Interviewer: The target is the cytochrome c-type biogenesis protein H Ig-like domain-containing protein from Ectothiorhodospiraceae.

Its sequence is: MYRLLSALMFTALLAACGGNTASDTGVSGTVSIDPQLTERVSADDTVFIFARLPEGPPMPLAILRLQVSDLPYEFQLDDSQAMTDMTLSSADRVVVVARVSRTGQAMPSPGDLEGQSGTVSTGSQGLEIVIDRVIR

The starting minibinder is: SEEERRRVVRQIEERIRRLEELLERAERLARRVEHPKVDKAILFINPAYAVFEQEKAAGKFQDLESVKRLLAFGISLVKKVERLLDDVEAAM

This is the structural model for those sequences.
């Protein structure tokens, strides 16, 4: 009798994990910075977090701006941050990029820092993005 | 065709000039009001310059299909920024 109840509780947990609030149209997770790189940045340096298509022009489908002092940051990207009609909800697969800009400009410059998710499905949650690379 | 590609490139250049004008407009508004839509307009224009410059440096302005996609991006971005700033001014 108790074994059937355990199976039902497991099933209910799967239903509760159906994260349907943002899962169809957005991506979410956490951005952090590799501790070995923290001496390269100032607290008020700009951080961009954006989603782009895996291939083609690096057009952001959605973009946020924050500061290094906000890291680690729990992010949500969705169509509310869309720059154009090319939105997260219009894409099946994306790459999420986090970049520390020393200039405050979105154009990557030598010495900026970057991390990315790799290619993920739109709707992915719990992404762990570590800013761990210096742009040359 | 080469003629078509050059025409599309000129239209991209027109969108870039329009974005420069919109950035100046957004900066003028930012001196008068603090509004999330002004902040958003400025945020959106910055990455657009990066997209155009990166694609130009990668030689993509020589490819007709690439410049068509860039023009579509530029048209949509100008429309979005114009709407953001028009909304701010209508509320003032």
């Amino acid at each position: 009798m108790y074994r059937l109840l355990s199976a039902l509780m497991f099933t209910a947990l799967l239903a509760a994990c159906g994260g349907n609030t943002a899962s169809d149209t957005g991506v979410s997770g956490t951005v952090s910075i590799d501790p070995q790189l923290t001496e390269r940045v100032s607290a008020d340096d700009t951080v961009f977090i954006f989603a782009r298509l895996p291939e083609g022009p690096p057009m952001p489908l959605a973009i946020l701006r924050l500061q290094v002092s906000d890291l680690p940051y729990e992010f949500q990207l969705d169509d509310s941050q869309a720059m154009t009609d090319m939105t997260l909800s219009s894409a099946d697969r994306v790459v999420v990029v986090a970049r520390v800009s020393r200039t405050g400009q979105a154009m990557p410059s030598p010495g900026d820092l970057e991390g990315q998710s790799g290619t993920v499905s739109t709707g992915s949650q719990g992404l762990e993005i570590v800013i761990d690379r210096v742009i040359r | 065709s080469e003629e078509e590609r050059r025409r599309v490139v000129r239209q991209i250049e027109e969108r870039i000039r329009r974005l420069e004008e919109l950035l100046e407009r957004a900066e003028r508004l930012a001196r008068r009001v603090e509004h999330p839509k002004v902040d958003k307009a400025i945020l959106f224009i910055n990455p657009a310059y990066a997209v155009f410059e990166q694609e130009k440096a990668a030689g993509k302005f020589q490819d007709l299909e690439s410049v068509k996609r860039l023009l579509a991006f530029g048209i949509s971005l100008v429309k979005k920024v114009e709407r953001l700033l028009d909304d701010v001014e209508a509320a003032m």

Designer: All the structures and binding effects we discuss are computed predictions, not measurements.

Interviewer: The first variant has N46D and L77A. Binder N46, on helix 2, hydrogen-bonds to target Q105 and the backbone of A106, while binder L77, on helix 3, rests against target M83. How does it stack up against the start?

Designer: It is predicted to come out ahead, so it becomes the incumbent, the design we build on. D46 loses the hydrogen bond to Q105 but keeps the backbone bond and lies against both target residues. A77 only grazes target M83 and T84. These contacts don't readily explain the gain, and either substitution could be responsible.

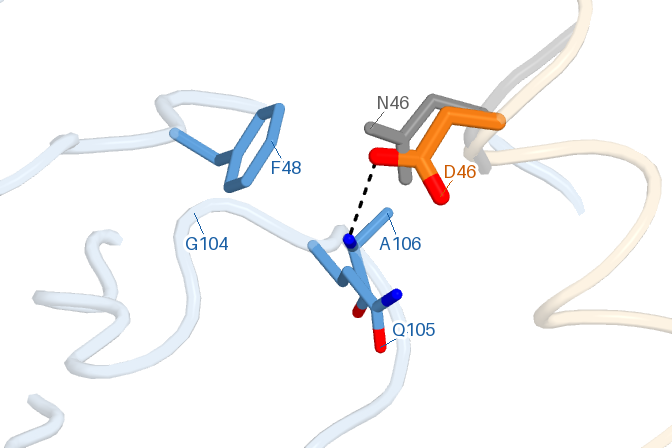
N46D beside target F48, G104, Q105 and A106, with the old binder laid onto the new pose, the old side chain gray, the new one orange and target residues blue. In every panel, a dashed line is a polar contact in that particular model; a bond that most other predictions lack is treated as absent in the text.

Interviewer: Next come E34F and F44A. Binder E34 sits in a loop with no steady target contact, and F44, on helix 2, nestles against target I63, Q81, A82 and M83. Is this an improvement?

Designer: No, it's predicted to be a large step backward. F34 finds no steady partner either, and A44 reaches only M83. Losing the ring's broad contact is the likely cause, though the loop substitution may contribute.

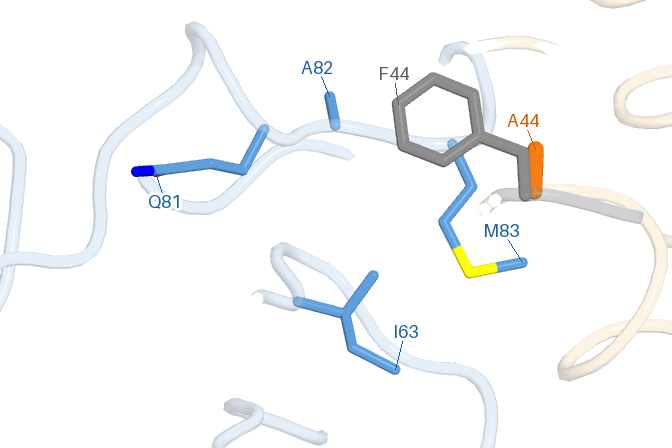
F44A with target I63, Q81, A82 and M83.

Interviewer: Now E34F is paired with L43R. Binder L43, on helix 2, lies against target F48 and R65. Should I worry about binding?

Designer: Yes, it's predicted to worsen. F34 again makes no lasting contact, while R43 loses F48 and brings its positive charge close to R65. Repulsion and lost hydrophobic packing plausibly both hurt, although L43R isn't isolated here.

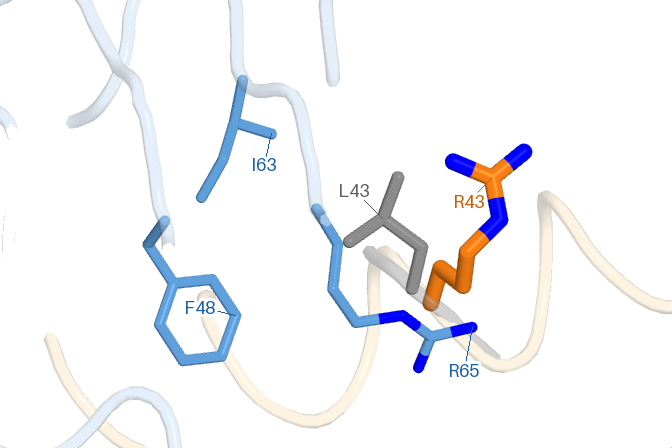
L43R with target F48, I63 and R65.

Interviewer: Binder F73, on helix 3, touches target M59, M83 and T84. What happens if we go with F73R?

Designer: Modelled binding gets much weaker. R73 keeps only M59. Elsewhere, binder P47 picks up target P60, and binder E55 loses target P57. Methionines pack well against aromatic rings, so a flexible, charged chain probably suits this patch poorly.

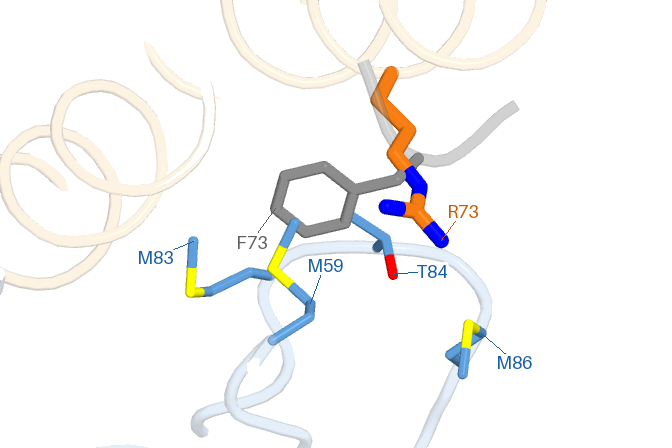
F73R with target M59, M83, T84 and M86.

Interviewer: Take V51L with S76W. Binder V51, on helix 2, touches target M59. Binder S76, on helix 3, touches target T84 and hydrogen-bonds to the backbone of D85. Is binding worse or better?

Designer: Far worse, by the prediction. The binder can't be placed reliably on the target, so there are no new contacts to describe. Both substitutions add bulk, and tryptophan removes the serine hydroxyl, so crowding or a lost hydrogen bond could be responsible.

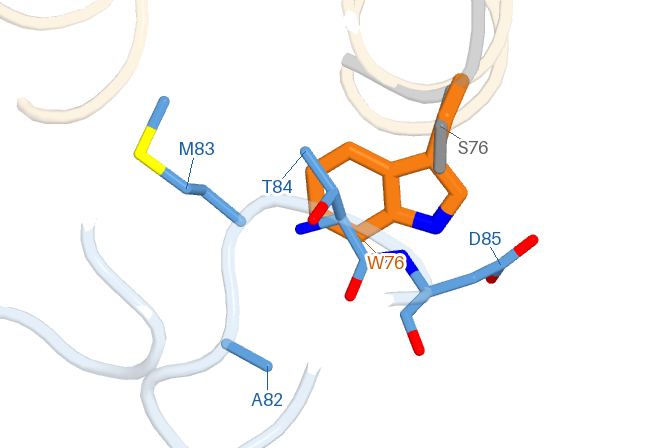
S76W, with the variant laid onto the earlier design's pose, beside target A82, M83, T84 and D85.

Interviewer: What about S66W with F73H, both on helix 3? Binder S66 has no steady partner, and F73 meets target M59, M83 and T84. How does that compare with the incumbent?

Designer: Roughly level in predicted binding, so the incumbent stays. H73 touches target M59 and M86, and W66 reaches target G56 and P57. Binder A48, V51 and R69 gain contacts along target P57 to M59, while binder E55 loses P57. Histidine may be an adequate ring here, or the added contacts may offset its cost.

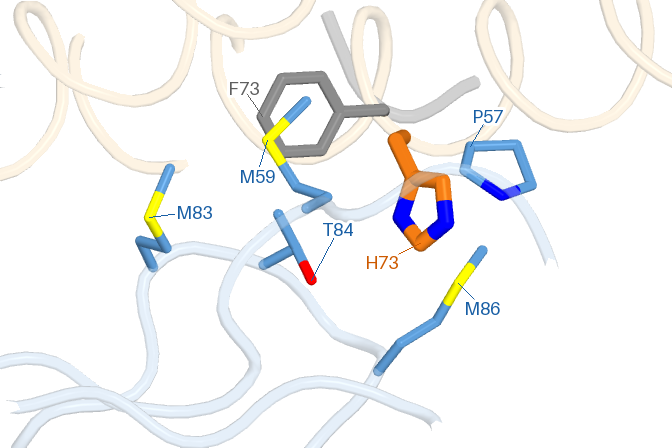
F73H with target P57, M59, M83, T84 and M86.

Interviewer: Next are E55D and A77L. Binder E55, on helix 2, lies against target P57 and P58, and binder A77 just brushes target M83 and T84. Does this improve on the incumbent?

Designer: No, computed binding falls a long way. The shorter D55 keeps P57 but loses P58, and the restored L77 leans on M83. Reduced reach at 55 may matter, but these modest contact changes don't fully explain so large a drop or say which substitution causes it.

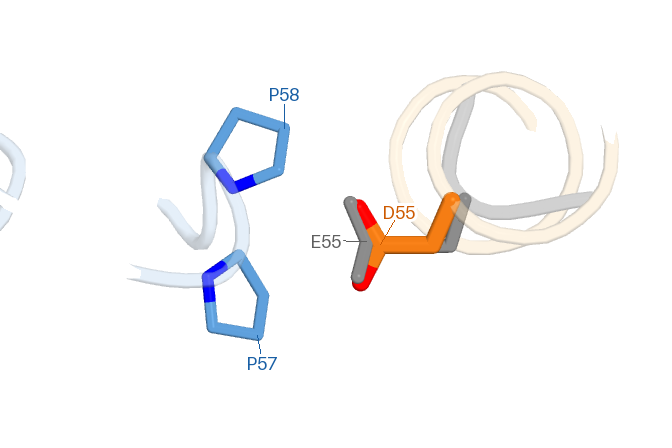
E55D with target P57 and P58.

Interviewer: Binder P47, within helix 2, touches target I63, M83 and A106. Is P47Y any cause for concern?

Designer: No, it's predicted to leave binding about where it is, and it isn't carried forward. Y47 keeps those partners and adds target F48, F50 and P60. However, binder D46 loses its contacts with target Q105 and A106, including the backbone hydrogen bond. The ring's gains may be cancelled by its neighbor's losses.

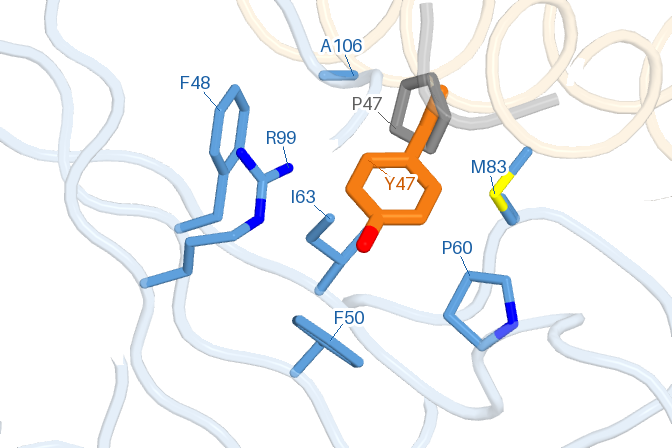
P47Y with target F48, F50, P60, I63, M83, R99 and A106.

Interviewer: And what happens if that same proline, against target I63, M83 and A106, is replaced through P47A?

Designer: Predicted binding improves, and this becomes the incumbent, carrying N46D, L77A and P47A. A47 touches only M83, while binder L43 gains target L64. Proline lacks the backbone NH that helices use for hydrogen bonding, so alanine may let helix 2 settle better without tyrosine's bulk disturbing D46.

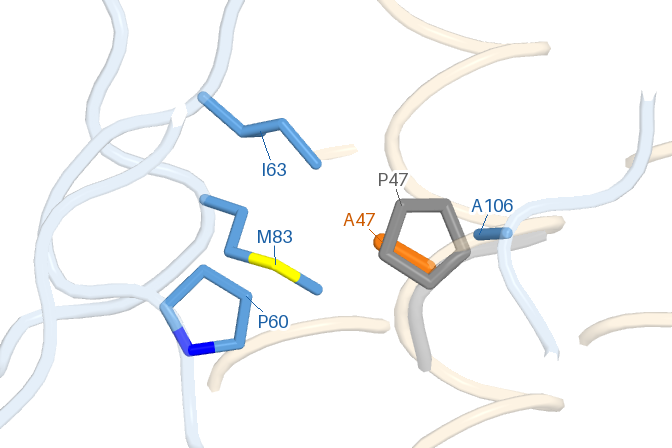
P47A with target P60, I63, M83 and A106.

Interviewer: Now Q54E and K80R. Binder Q54, on helix 2, contacts target P58, M107 and P108, and binder K80, on helix 3, lies against target M83. Worse or better?

Designer: Neither. Computed binding is about the same, so the incumbent stands. E54 keeps the same partners, and R80 holds M83 while adding a hydrogen bond to the backbone of target A82. Both replacements resemble the originals in shape, which may be what counts here.

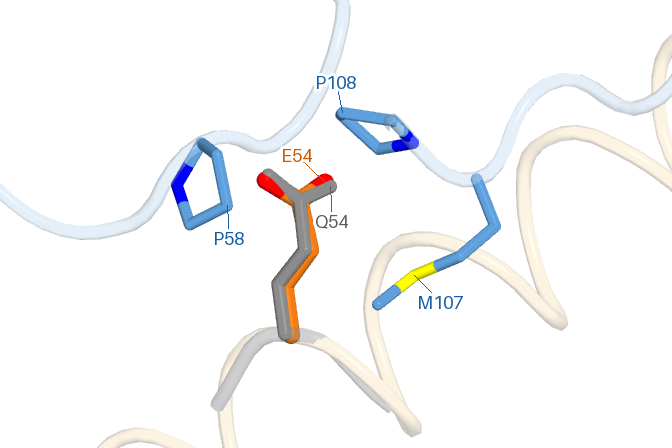
Q54E with target P58, M107 and P108.

Interviewer: K80F puts a ring where that lysine meets target M83. Where does it stand against the incumbent?

Designer: About even in the prediction, and it isn't kept. F80 spreads across target A82, M83, T84 and D85, while binder L70 loses target M59. Broader contact at position 80 apparently brings no net benefit.

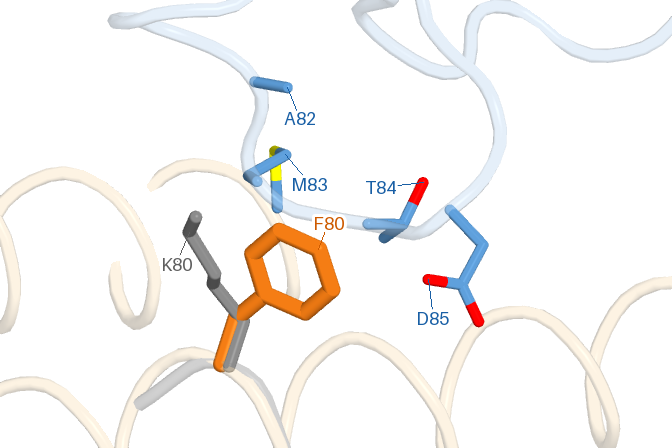
K80F with target A82, M83, T84 and D85.

Interviewer: Then D39F and D46V, both on helix 2. Binder D39 only skims target R65. Binder D46 touches target Q105 and A106 and bonds to the latter's backbone. Is that an improvement?

Designer: No, it's a major predicted setback, and no trustworthy bound arrangement emerges. Valine's side chain can't form aspartate's hydrogen bonds, which could explain it, but the bulky phenylalanine at 39 may share the blame.

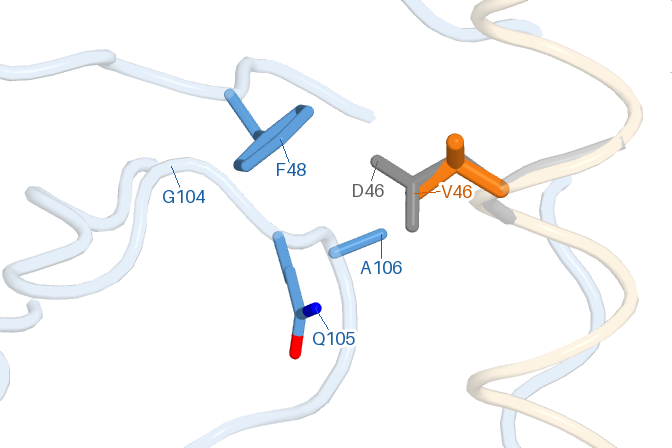
D46V, with the variant laid onto the earlier design's pose, beside target F48, G104, Q105 and A106.

Interviewer: F44M replaces the binder ring that sits against target I63, Q81, A82 and M83. Should that worry me?

Designer: Yes, binding is expected to weaken. M44 retains only M83. Binder L70 also loses target M59, and a new salt bridge from binder K80 to target D85 doesn't make up the difference. With alanine shedding the same partners, this suggests the site needs the ring's shape as well as its hydrophobicity.

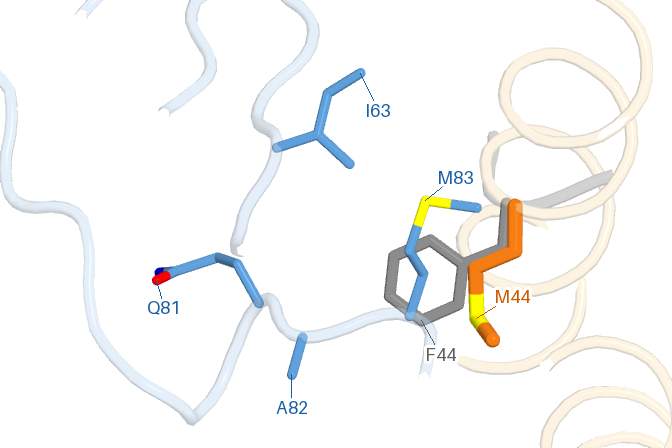
F44M with target I63, Q81, A82 and M83.

Interviewer: Consider D46L with K80S. Binder D46 has its hold on target Q105 and A106, and binder K80 rests on target M83. What does that do to binding?

Designer: It gets weaker in the model. L46 makes only glancing contact with target R65, G104 and A106, while S80 hydrogen-bonds to the backbone of M83. Since position 80 tolerates other substitutions, I suspect the lost hydrogen bond at 46, though serine's short reach could also matter.

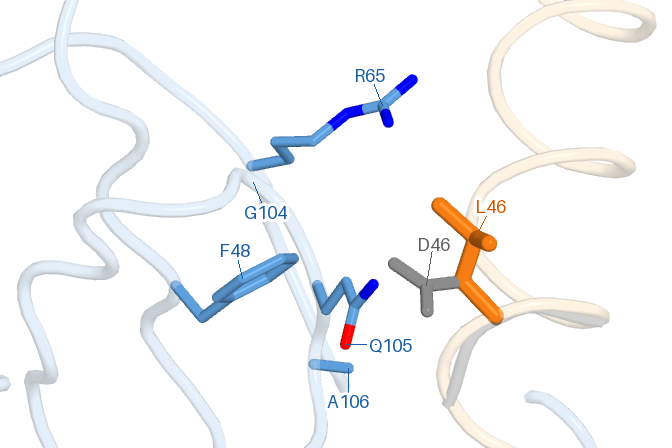
D46L with target F48, R65, G104, Q105 and A106.

Interviewer: Binder A77 is only lightly in touch with target M83 and T84. Is binding worse or better with A77Y?

Designer: Worse, as predicted by the model. Y77 presses against target M59, M83 and T84, but binder F73 shifts from M83 and T84 to target P57 and M86, and binder L70 loses M59. The tyrosine seems to compete for space that its neighbors already fill well.

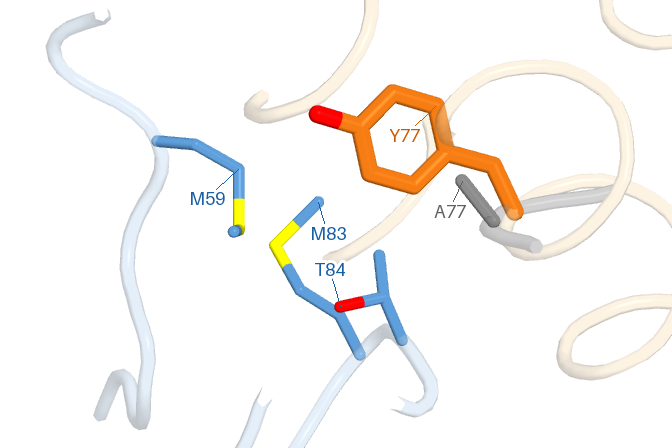
A77Y with target M59, M83 and T84.

Interviewer: Now R69Q with A77L, both on helix 3. Binder R69 grazes target M59, as binder A77 does target M83 and T84. How does this variant stack up?

Designer: Roughly level in computed binding, so nothing is carried forward. Q69 brushes target P57 and M59, and L77 sits more fully against M83 and T84. Leucine therefore seems tolerable, unless R69Q masks a cost. That hints that N46D drives the first gain and E55D the later drop, though the backgrounds differ.

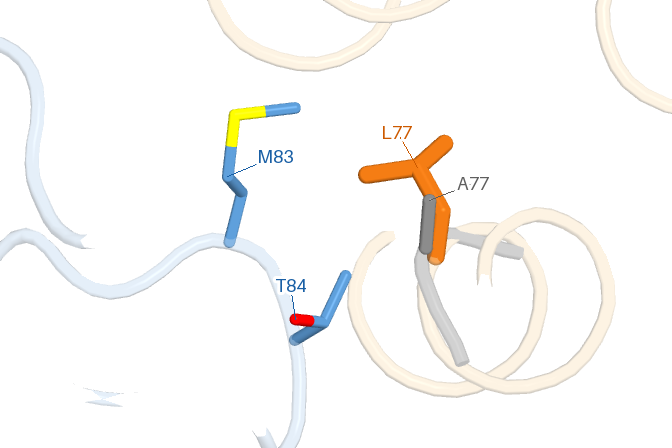
A77L with target M83 and T84.

Interviewer: Binder S76 touches target T84 and hydrogen-bonds to the backbone of D85. Is S76V an improvement?

Designer: No, the prediction is a step backward. V76 still touches T84 but loses the bond to D85. Binder K80 gains a bond to the backbone of target A82, and binder L70 loses target M59. The missing hydroxyl is the simplest explanation, and it would also fit the variant containing S76W.

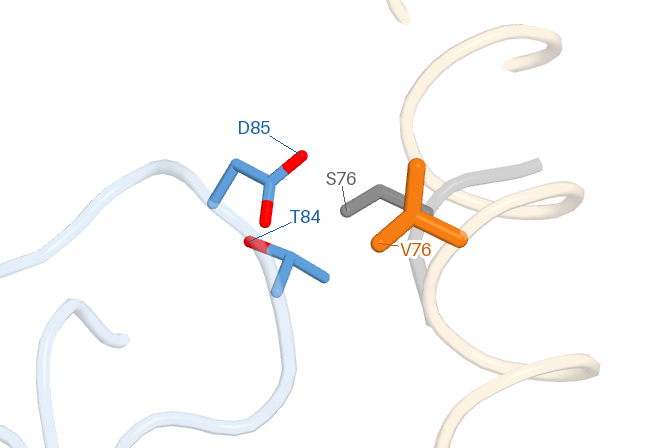
S76V with target T84 and D85.

Interviewer: Here is K80R alone, at the binder lysine beside target M83. Need I be concerned?

Designer: No, modelled binding seems unaffected, and the incumbent stays. R80 again keeps M83 and bonds to the backbone of target A82. That bond may merely replace one with water. The result also suggests that Q54E is close to neutral in the earlier pair.

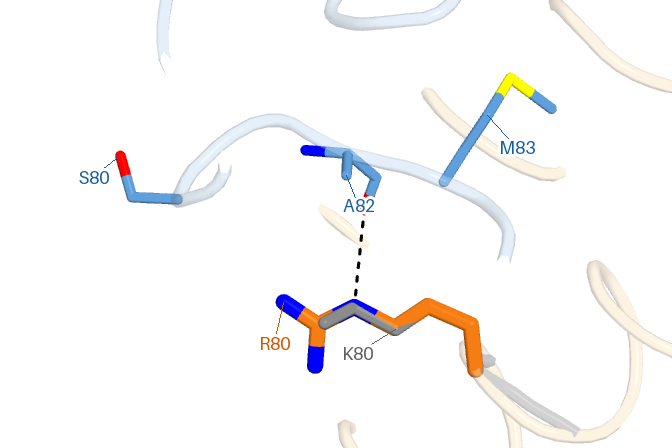
K80R with target S80, A82 and M83.

Interviewer: Binder A50, on helix 2, sits against target A106 and M107. What happens with A50V?

Designer: Predicted binding weakens. V50 keeps both partners, but binder D46 loses target Q105, and binder Q54 loses target P58 and M107. The branched side chain probably acts as a wedge, holding its neighbors away from the target's loops.

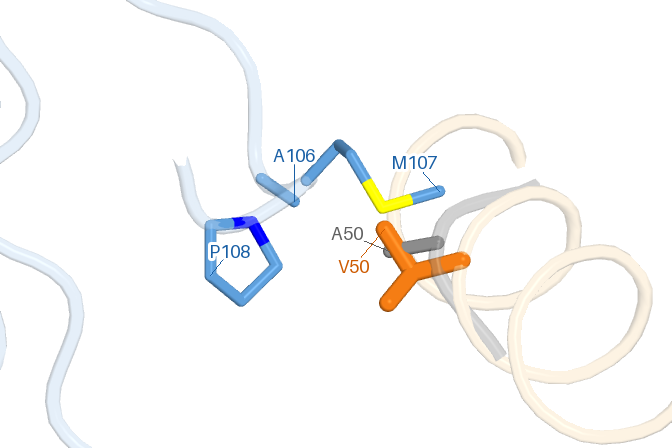
A50V with target A106, M107 and P108.

Interviewer: Which design is best overall?

Designer: The one carrying N46D, P47A and L77A. It is predicted to bind far better than the start, and its interface is modelled with confidence.

Its sequence is: SEEERRRVVRQIEERIRRLEELLERAERLARRVEHPKVDKAILFIDAAYAVFEQEKAAGKFQDLESVKRLLAFGISAVKKVERLLDDVEAAM

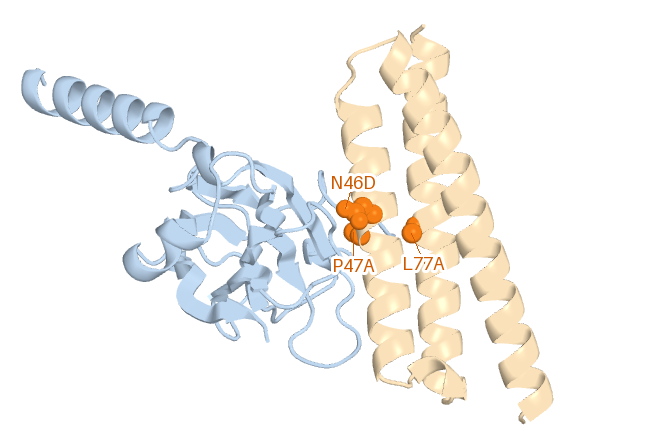
The whole final complex, with the target pale blue, the binder pale orange and the side chains that differ from the start as orange spheres.

Interviewer: So what does this target want from a binder?

Designer: The predictions favor two helices fitted closely against a largely hydrophobic surface of strands and methionine-rich loops. Binder L43 and F44 cover the area around target F48, I63 and M83, with a nonpolar chain preferred at 43 and a ring at 44. Binder F73 spans target M59, M83 and T84, and histidine there holds level in the company of S66W. Small polar residues, binder D46 and S76, hydrogen-bond to the target backbone at A106 and D85.

They also favor alanine at binder positions 47 and 50, and alanine or possibly leucine at 77. Position 80 is permissive, accepting lysine, arginine or phenylalanine. They argue against arginine at 43 or 73, removing the ring at 44, hydrophobic replacements at 46 or 76, valine at 50, tyrosine at 77 and, less certainly, shortening E55. On this surface, a larger side chain that gains contacts often costs its neighbors theirs.